The target is a bacterial DUF1330 domain-containing protein.

Target sequence: MKGYWIAQSDVKDEAGHALYVKAAVEYLKRQGAKTLVVYRGRYEVVEGAPRSRQLVQEFPDYETALAAYHSEEYREIRKLRADTADVDLVIVEGVAPLL

Starting antibody Fv, with heavy and light chains each numbered sequentially: VH: EVQLVESGGGLIQPGGSLRLSCVVSGFDISKYSISWIRQAPGKGLEWVSVITSQGITQYADSVKGRFTISRDSSQNTLYLQMNSLRAEDTAVYYCARISHSNDAWGQGTLVTVSS VL: DIQMTQSPSPLSASVGDRVTITCQASQDIFNALNWYQQKPGKAPKLLIHDTRILQAGVPSRFSGSGSGTDFTFTISSLQPEDIATYYCQQLEDPPFTFGGGTKVEIK

The predicted pose of the binder on its target:
């Protein structure tokens, strides 16, 4: 079963956050992540008050997704975003494919 | 209400120094990247420098080594120290919070570098 | 740094004309492009963010389109109050650079 990072963010420091995104994209590719949603696409807020940016990353499994977040390398990369945005991030396991 | 107010512009000889200030109200400058952007008379907008919320600084090649961006978070104030001024530095200098949708600009301060 | 090339500059048009300004990025900026209007003696005013999204209060005659490296700003029917200089700015990769500007005049 796949693992997922699902994030919503409101960016305050645009330039500082862009630096984080560059580093994070390179790192997450090396961890086997596949970007399914990045905030550069079209979107519509249909209910509630979500944050303005959505991100979905798919990993080979839940343990890989979890290890990618808790690694020393990501801890250092995360410092680049710490004050740049308000971030909600959840790491979840997907379901088995339905046949 | 968000306000950015620049000051410190004036007439200076080539080779001189000036320090520009940008006093901010309505948001905490330590949480945002803040930029200096200049516009020579009759010319376009030119990005000059930025300081990020993490204190990372960047400079346009035309000002590297001569200009220093800094901030005082306790005074909510951004600075641009301008040294070794040249005639081509003559411009209105804006401080700005650049954002995809929620930008804010000051009114600008004029720096004239002339013999 | 991402270089932004803007054309035409300058531009003369009549009231009621459709005005088109283009902006080209030196590399892919996806949709991260803003359009500003600047009137003499004033700071720039953001009109359109993220290629096509109008700021609140901006008249519907203003529109934006494009993606990747090629972007278009359009005034569908030029009004006298639209006399200004227009700038594009990329927000993909710092430093967030500007196009050279397009001065729009009434002929």
């Amino acid at each position: 079963m796949k693992g997922y990072w699902i994030a919503q963010s409101d960016v305050k420091d645009e330039a500082g956050h862009a630096l984080y995104v560059k580093a994070a994209v390179e790192y997450l590719k090396r961890q086997g992540a596949k970007t399914l949603v990045v905030y550069r696409g079209r979107y519509e807020v249909v209910e509630g008050a979500p944050r303005s940016r959505q991100l979905v990353q798919e990993f080979p499994d839940y343990e890989t997704a979890l290890a990618a977040y808790h690694s020393e390398e990501y801890r250092e990369i995360r410092k680049l975003r710490a004050d740049t945005a308000d971030v909600d991030l959840v790491i979840v396991e997907g379901v088995a494919p339905l046949l | 209400e968000v306000q950015l107010v620049e000051s410190g512009g004036g007439l200076i000889q080539p080779g001189g120094s000036l320090r520009l200030s940008c006093v901010v109200s309505g948001f905490d400058i330590s949480k945002y990247s803040i930029s200096w952007i200049r516009q020579a008379p009759g010319k376009g907008l030119e990005w000059v420098s930025v300081i990020t919320s993490q204190g990372i600084t960047q400079y346009a090649d035309s000002v590297k080594g001569r200009f220093t961006i800094s901030r005082d978070s306790s005074q909510n104030t951004l600075y641009l120290q301008m040294n070794s001024l040249r005639a081509e530095d003559t411009a209105v200098y804006y401080c700005a919070r650049i954002s995809h949708s929620n930008d804010a600009w000051g009114q600008g301060t004029l720096v004239t570098v002339s013999s | 740094d991402i270089q932004m090339t803007q054309s035409p500059s300058p531009l003369s048009a009549s009231v009621g004309d459709r005005v088109t300004i283009t902006c080209q990025a030196s590399q892919d900026i996806f949709n991260a492009l803003n359009w500003y209007q600047q009137k003499p003696g004033k700071a720039p005013k953001l009109l359109i963010h993220d290629t096509r999204i109008l700021q609140a209060g901006v008249p519907s005659r203003f529109s934006g389109s494009g993606s990747g490296t090629d972007f278009t700003f359009t005034i569908s029917s030029l009004q006298p109050e639209d006399i200004a200089t227009y700038y594009c700015q990329q927000l993909e990769d710092p430093p967030f650079t500007f196009g050279g500007g397009t001065k729009v005049e009434i002929k």

Nothing here was measured in an experiment; all structures and binding effects are computational predictions.

Candidate 1. Will heavy T52N with light N31I let the binder engage the target more strongly than its parent, the starting design?

Result: No, predicted binding is far weaker. In the parent, heavy Thr52 in CDR-H2 rests against target Ala15 and Gly16, and light Asn31 in CDR-L1 hydrogen-bonds to the backbone of target Arg40. The candidate cannot be placed reliably, and neither mutation can be blamed alone.

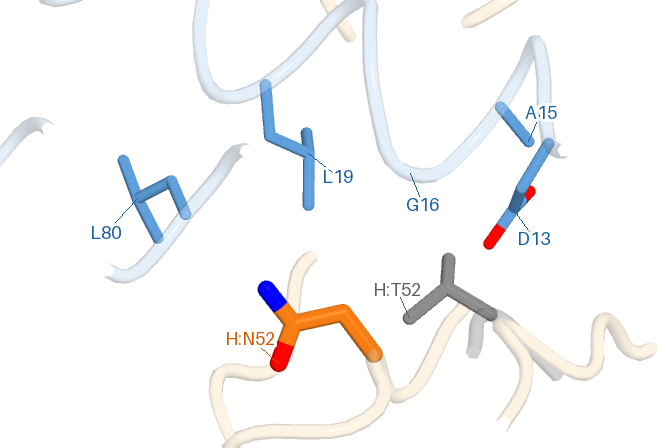
Heavy T52N near target Ala15 and Gly16, with the old side chain gray, the new one orange and target residues blue. Here and below, any dashes link polar atoms that lie close in one sampled model; the description keeps to bonds found in a majority of the models.

Candidate 2. Does heavy T52R with heavy Q54A reduce affinity for the target?

Result: Yes, predicted affinity falls sharply, and no dependable pose emerges. Heavy Gln54 only grazes the target in the parent. Arginine may be too large for the place heavy Thr52 occupies against target Ala15 and Gly16, though its effect is not isolated.

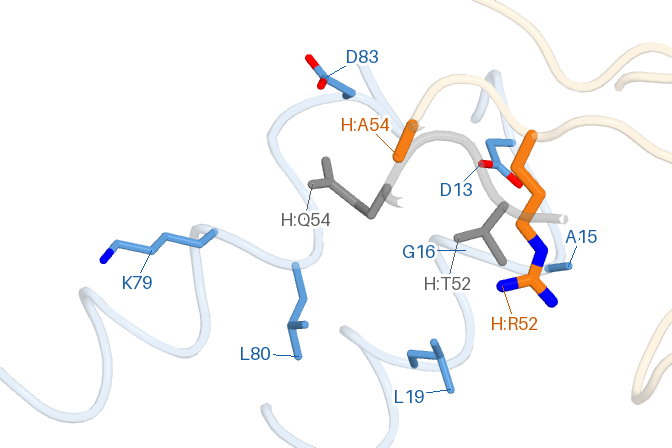
Heavy T52R and Q54A with target Ala15, Gly16, Lys79 and Leu80.

Candidate 3. Heavy S33H with light N31Y would impair recognition of the target. True?

Result: True, modelled recognition is severely impaired. Heavy Ser33 in CDR-H1 hydrogen-bonds to target Asp13 and the Ala15 backbone, while light Asn31 holds target Arg40. Rings could crowd either site, but without a trustworthy pose the cause stays open.

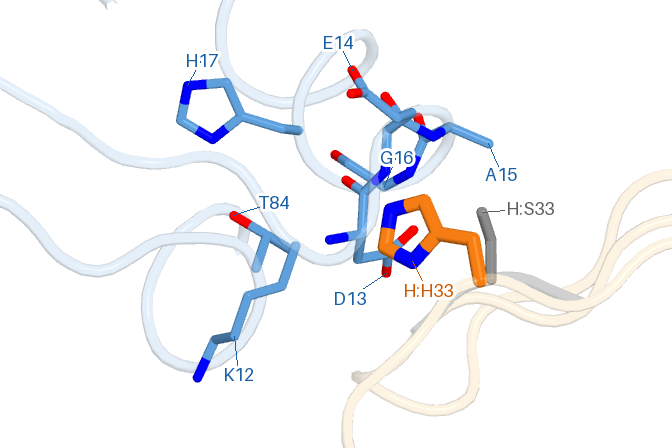
Heavy S33H laid onto the parent's pose, near target Asp13, Glu14 and Ala15.

Candidate 4. What is the expected effect of light E92D on binding?

Result: Essentially none is expected, and the parent stays. Light Glu92 in CDR-L3 forms a salt bridge with target Arg40, and the shorter aspartate keeps it, suggesting that either acid can reach.

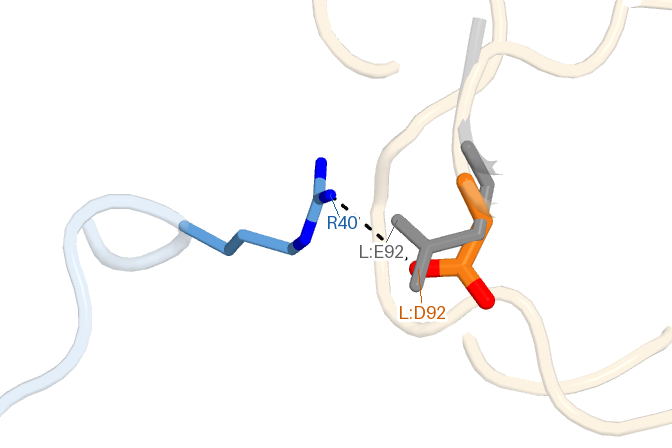
Light E92D beside target Arg40.

Candidate 5. Will light F96L let the binder engage the target more strongly?

Result: No, it is predicted to engage much less strongly. Light Phe96 in CDR-L3 lies against target Glu14 and Ala15, whereas leucine yields no reliable pose. Both are hydrophobic, so the ring's size or flat shape probably matters.

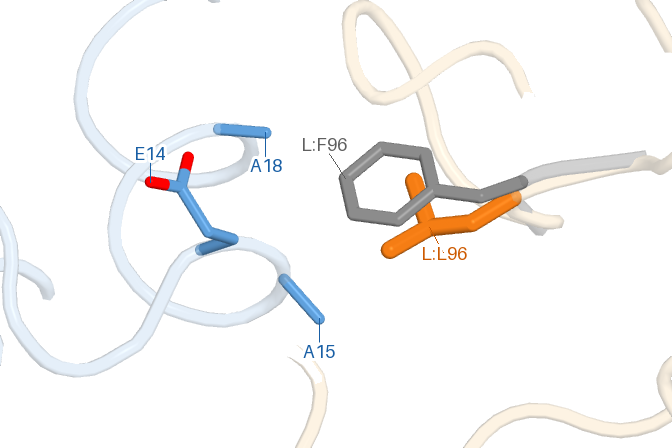
Light F96L with target Glu14, Ala15 and Ala18.

Candidate 6. Does light R52H reduce the binder's affinity?

Result: No, predicted affinity stays about as it is, and the parent is kept. Neither arginine nor histidine makes a lasting target contact from this CDR-L2 position, which likely explains the indifference.

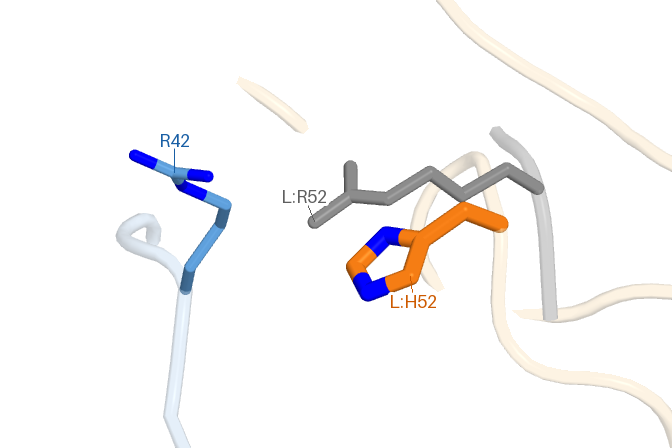
Light R52H with target Arg42.

Candidate 7. Heavy H100V would impair recognition. True?

Result: Not true; computed recognition holds steady, and the parent stays. Heavy His100 in CDR-H3 hydrogen-bonds to target Arg53 and, through its backbone, to target Glu14. Valine simply sits against target Lys12 and Glu14. In the shifted pose, heavy Ser53 loses its hydrogen bonds to target Asp13, while light Asp50 gains a salt bridge with target Arg53. Losses and gains may cancel.

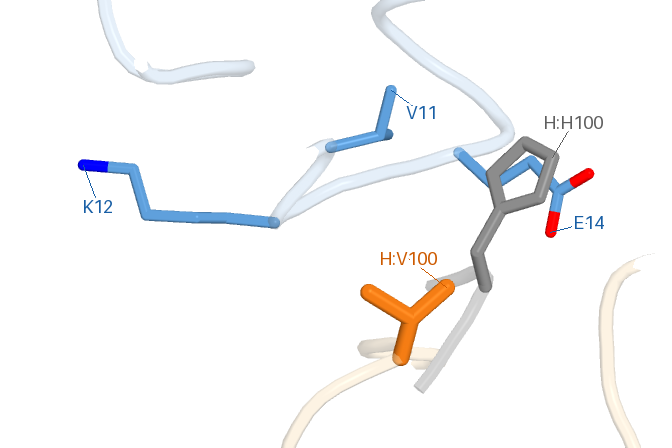
Heavy H100V near target Val11, Lys12 and Glu14, with the parent laid onto the new pose.

Candidate 8. How are heavy S53G and light F96R together expected to affect binding?

Result: They are expected to diminish it greatly, leaving no credible pose. Glycine removes the hydroxyl that heavy Ser53 in CDR-H2 offers target Asp13, and arginine puts a charge where light Phe96 meets target Glu14 and Ala15. Given candidate 5, losing the ring could suffice; the cost of glycine is unknown.

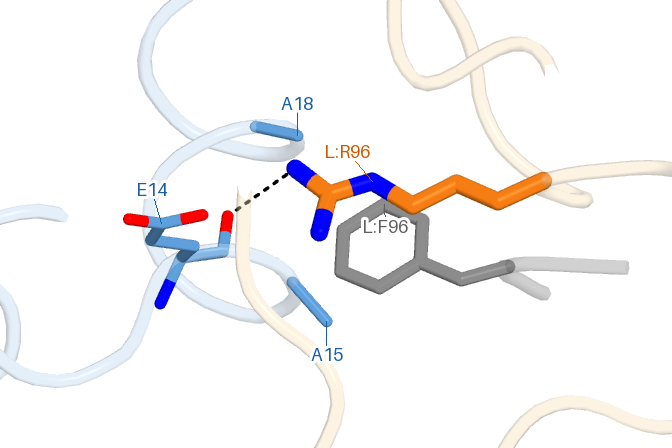
Light F96R with target Glu14, Ala15 and Ala18.

Candidate 9. Will heavy S33R give stronger engagement?

Result: No, modelled engagement is far weaker, with no reliable placement. Although arginine could in principle pair with target Asp13, it probably cannot fit where the small serine bonds to that residue and the target Ala15 backbone.

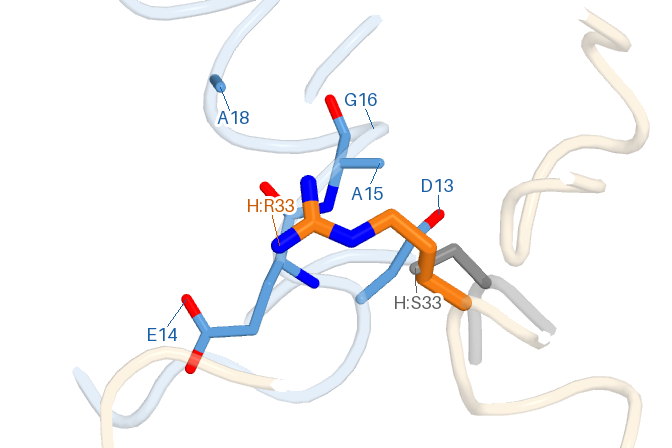
Heavy S33R laid onto the parent's pose, near target Asp13, Ala15 and Gly16.

Candidate 10. Does heavy H100S with light P94F reduce affinity?

Result: No, the pair raises predicted affinity, and this becomes the parent. The pose shifts, and heavy Ser100 trades histidine's contacts with target Glu14 and Arg53 for hydrogen bonds to the target backbone at Val11 and Lys12. In CDR-L3, light Pro94 touches target Ala15 and Ala18, whereas phenylalanine reaches Ala15 and Leu19. Heavy Ser53 loses its bonds to target Asp13. Either mutation, or both, could supply the gain.

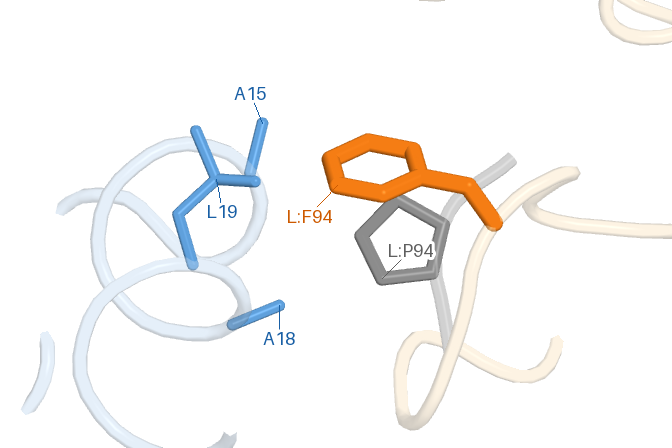
Light P94F with target Ala15, Ala18 and Leu19.

Candidate 11. Heavy S33G would impair recognition. True?

Result: Not true; predicted recognition is about level, so serine stays. Glycine loses the side-chain hydrogen bond to target Asp13 but keeps the backbone one, and the shifted pose restores a backbone bond from heavy Ser53 to the same residue. Smallness seems more important here than the hydroxyl.

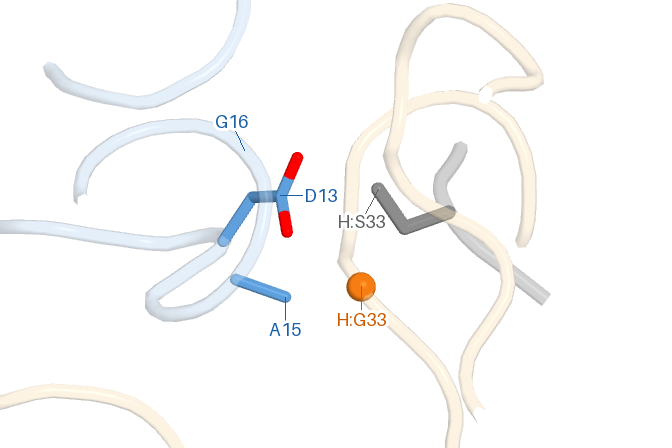
Heavy S33G with target Asp13, Ala15 and Gly16.

Candidate 12. What effect on binding is expected from heavy S100K?

Result: It is expected to diminish binding. Serine's bonds to the target backbone at Val11 and Lys12 disappear as the pose moves. Lysine lies against target Glu14 but also close to target Arg53, where repulsion between positive charges may add to the loss.

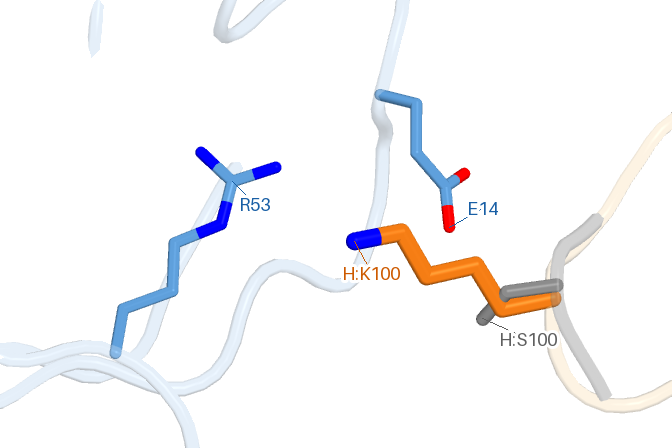
Heavy S100K near target Glu14 and Arg53, with the parent laid onto the new pose.

Candidate 13. Will light F94M let the binder engage more strongly?

Result: No, computed strength is about the same, and the parent stays. Despite a shift in pose, methionine covers target Ala15 and Leu19 as phenylalanine does, so this hydrophobic patch does not appear to need a ring.

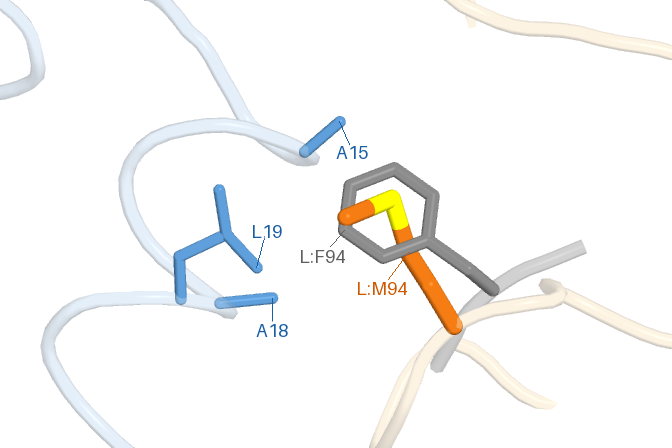
Light F94M with target Ala15, Ala18 and Leu19.

Candidate 14. Does light F94V reduce affinity for the target?

Result: No, it raises predicted affinity and is carried into the new parent. Valine still touches target Ala15 and Leu19, but the binder resettles. Heavy Ser33 gains packing and a hydrogen bond at target Ala15, and heavy Tyr32 returns to target Lys12, while CDR-H3 releases the target backbone at Val11 and Lys12. A compact, branched side chain may allow a closer fit than phenylalanine or methionine.

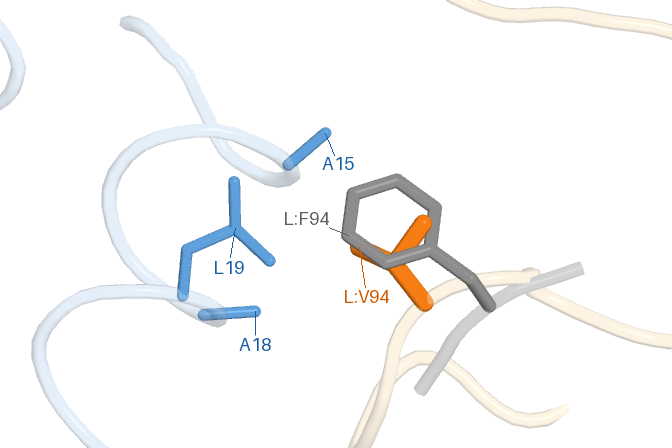
Light F94V with target Ala15, Ala18 and Leu19.

Candidate 15. Heavy Q54V would impair recognition. True?

Result: True, recognition is predicted to suffer. In this parent, heavy Gln54 in CDR-H2 hydrogen-bonds to the backbone of target Lys79 and Ala82 and leans on Leu80. Valine only brushes target Lys79 and Leu80 in an altered pose, probably because it lacks glutamine's reach and amide.

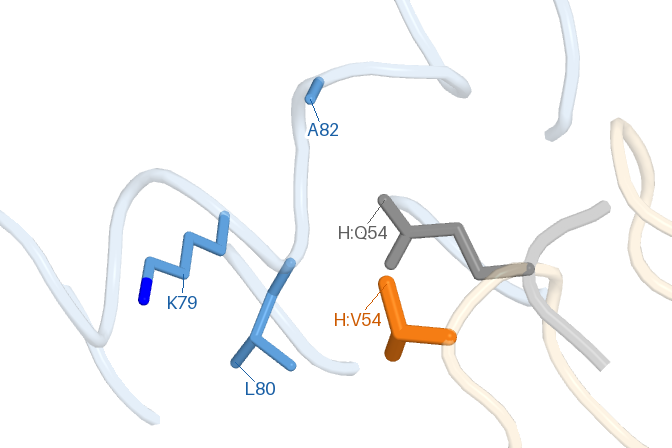
Heavy Q54V with target Lys79, Leu80 and Ala82.

Candidate 16. In brief, what is light D93E expected to do to binding?

Result: No appreciable effect is expected, so aspartate stays. Either acid at this CDR-L3 position lies against target Lys22 and forms a salt bridge with it. The flexible lysine presumably accommodates both lengths.

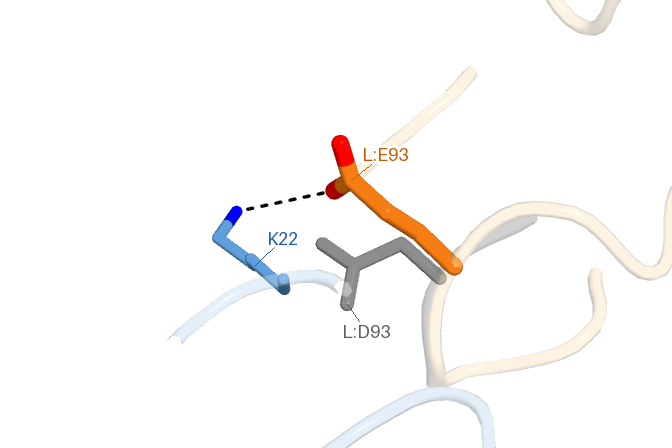
Light D93E beside target Lys22.

Candidate 17. Will heavy Q58V strengthen engagement of the target?

Result: No, modelled engagement is about as strong, and the parent is kept. Heavy Gln58 in CDR-H2 only skims target Leu19, and valine makes no persistent contact, so there seems to be little to lose.

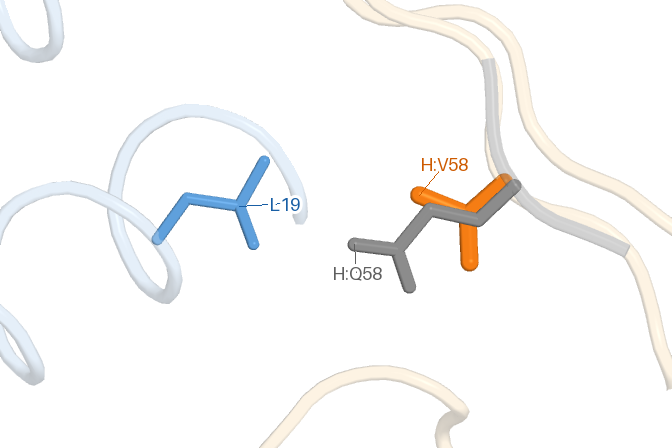
Heavy Q58V with target Leu19.

Candidate 18. Does heavy Y32H with light D93E reduce affinity?

Result: No, predicted affinity is roughly unchanged, and neither mutation is kept. In CDR-H1, heavy Tyr32 rests on target Lys12, whereas histidine hydrogen-bonds to that residue's backbone, perhaps an even trade. Light Glu93 preserves the salt bridge with target Lys22. Heavy Gln54 loses its contacts with target Lys79 and Leu80 at no evident net cost.

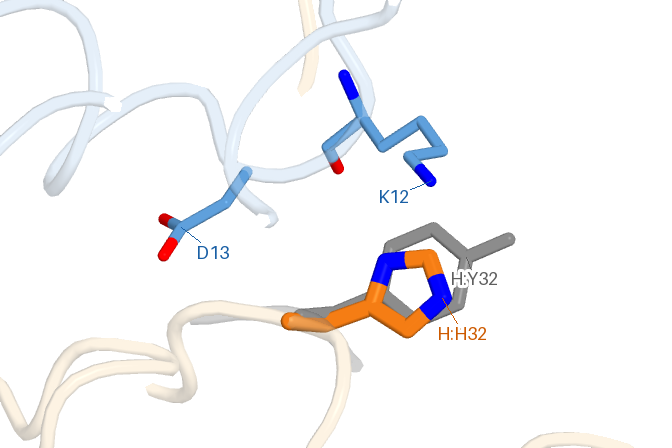
Heavy Y32H with target Lys12 and Asp13.

The best design overall is candidate 14, which carries heavy H100S and light P94V relative to the start: VH: EVQLVESGGGLIQPGGSLRLSCVVSGFDISKYSISWIRQAPGKGLEWVSVITSQGITQYADSVKGRFTISRDSSQNTLYLQMNSLRAEDTAVYYCARISSSNDAWGQGTLVTVSS VL: DIQMTQSPSPLSASVGDRVTITCQASQDIFNALNWYQQKPGKAPKLLIHDTRILQAGVPSRFSGSGSGTDFTFTISSLQPEDIATYYCQQLEDVPFTFGGGTKVEIK

It is predicted to bind far better than the starting design, with moderate confidence in the modelled interface.

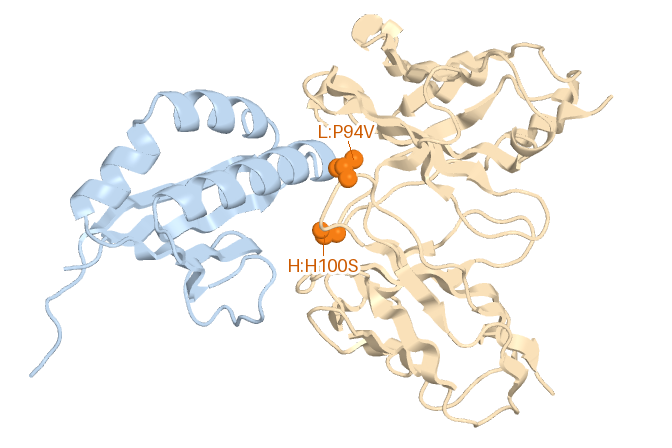
The whole final complex, with the target pale blue, the binder pale orange, and heavy Ser100 and light Val94 as orange spheres.

The predictions favor a binder that fits closely around the target's stretch from Lys12 to Lys22. Target Asp13 takes hydrogen bonds from heavy Ser33 and Ser53, and heavy position 33 should stay small, as serine or glycine. The target helix bearing Ala15, Ala18 and Leu19 suits nonpolar partners: an aromatic ring at light 96 and a compact valine at light 94, with heavy Thr52 and Ile56 alongside.

Around that core, the models favor polar contacts. Heavy Gln54 reaches the target backbone at Lys79 and Ala82. Heavy Ser100 ends up hydrogen-bonded to target Glu14, Arg40 and Arg53, although its advantage over histidine is never isolated. Light Asn31 and Asp50 also hold target Arg40, and either acid at light 93 pairs with target Lys22.

The predictions argue against bulk at heavy 33, lysine at heavy 100, valine at heavy 54 and loss of the ring at light 96. Replacing heavy Thr52 or light Asn31 also looks risky, though that evidence comes only from paired mutations.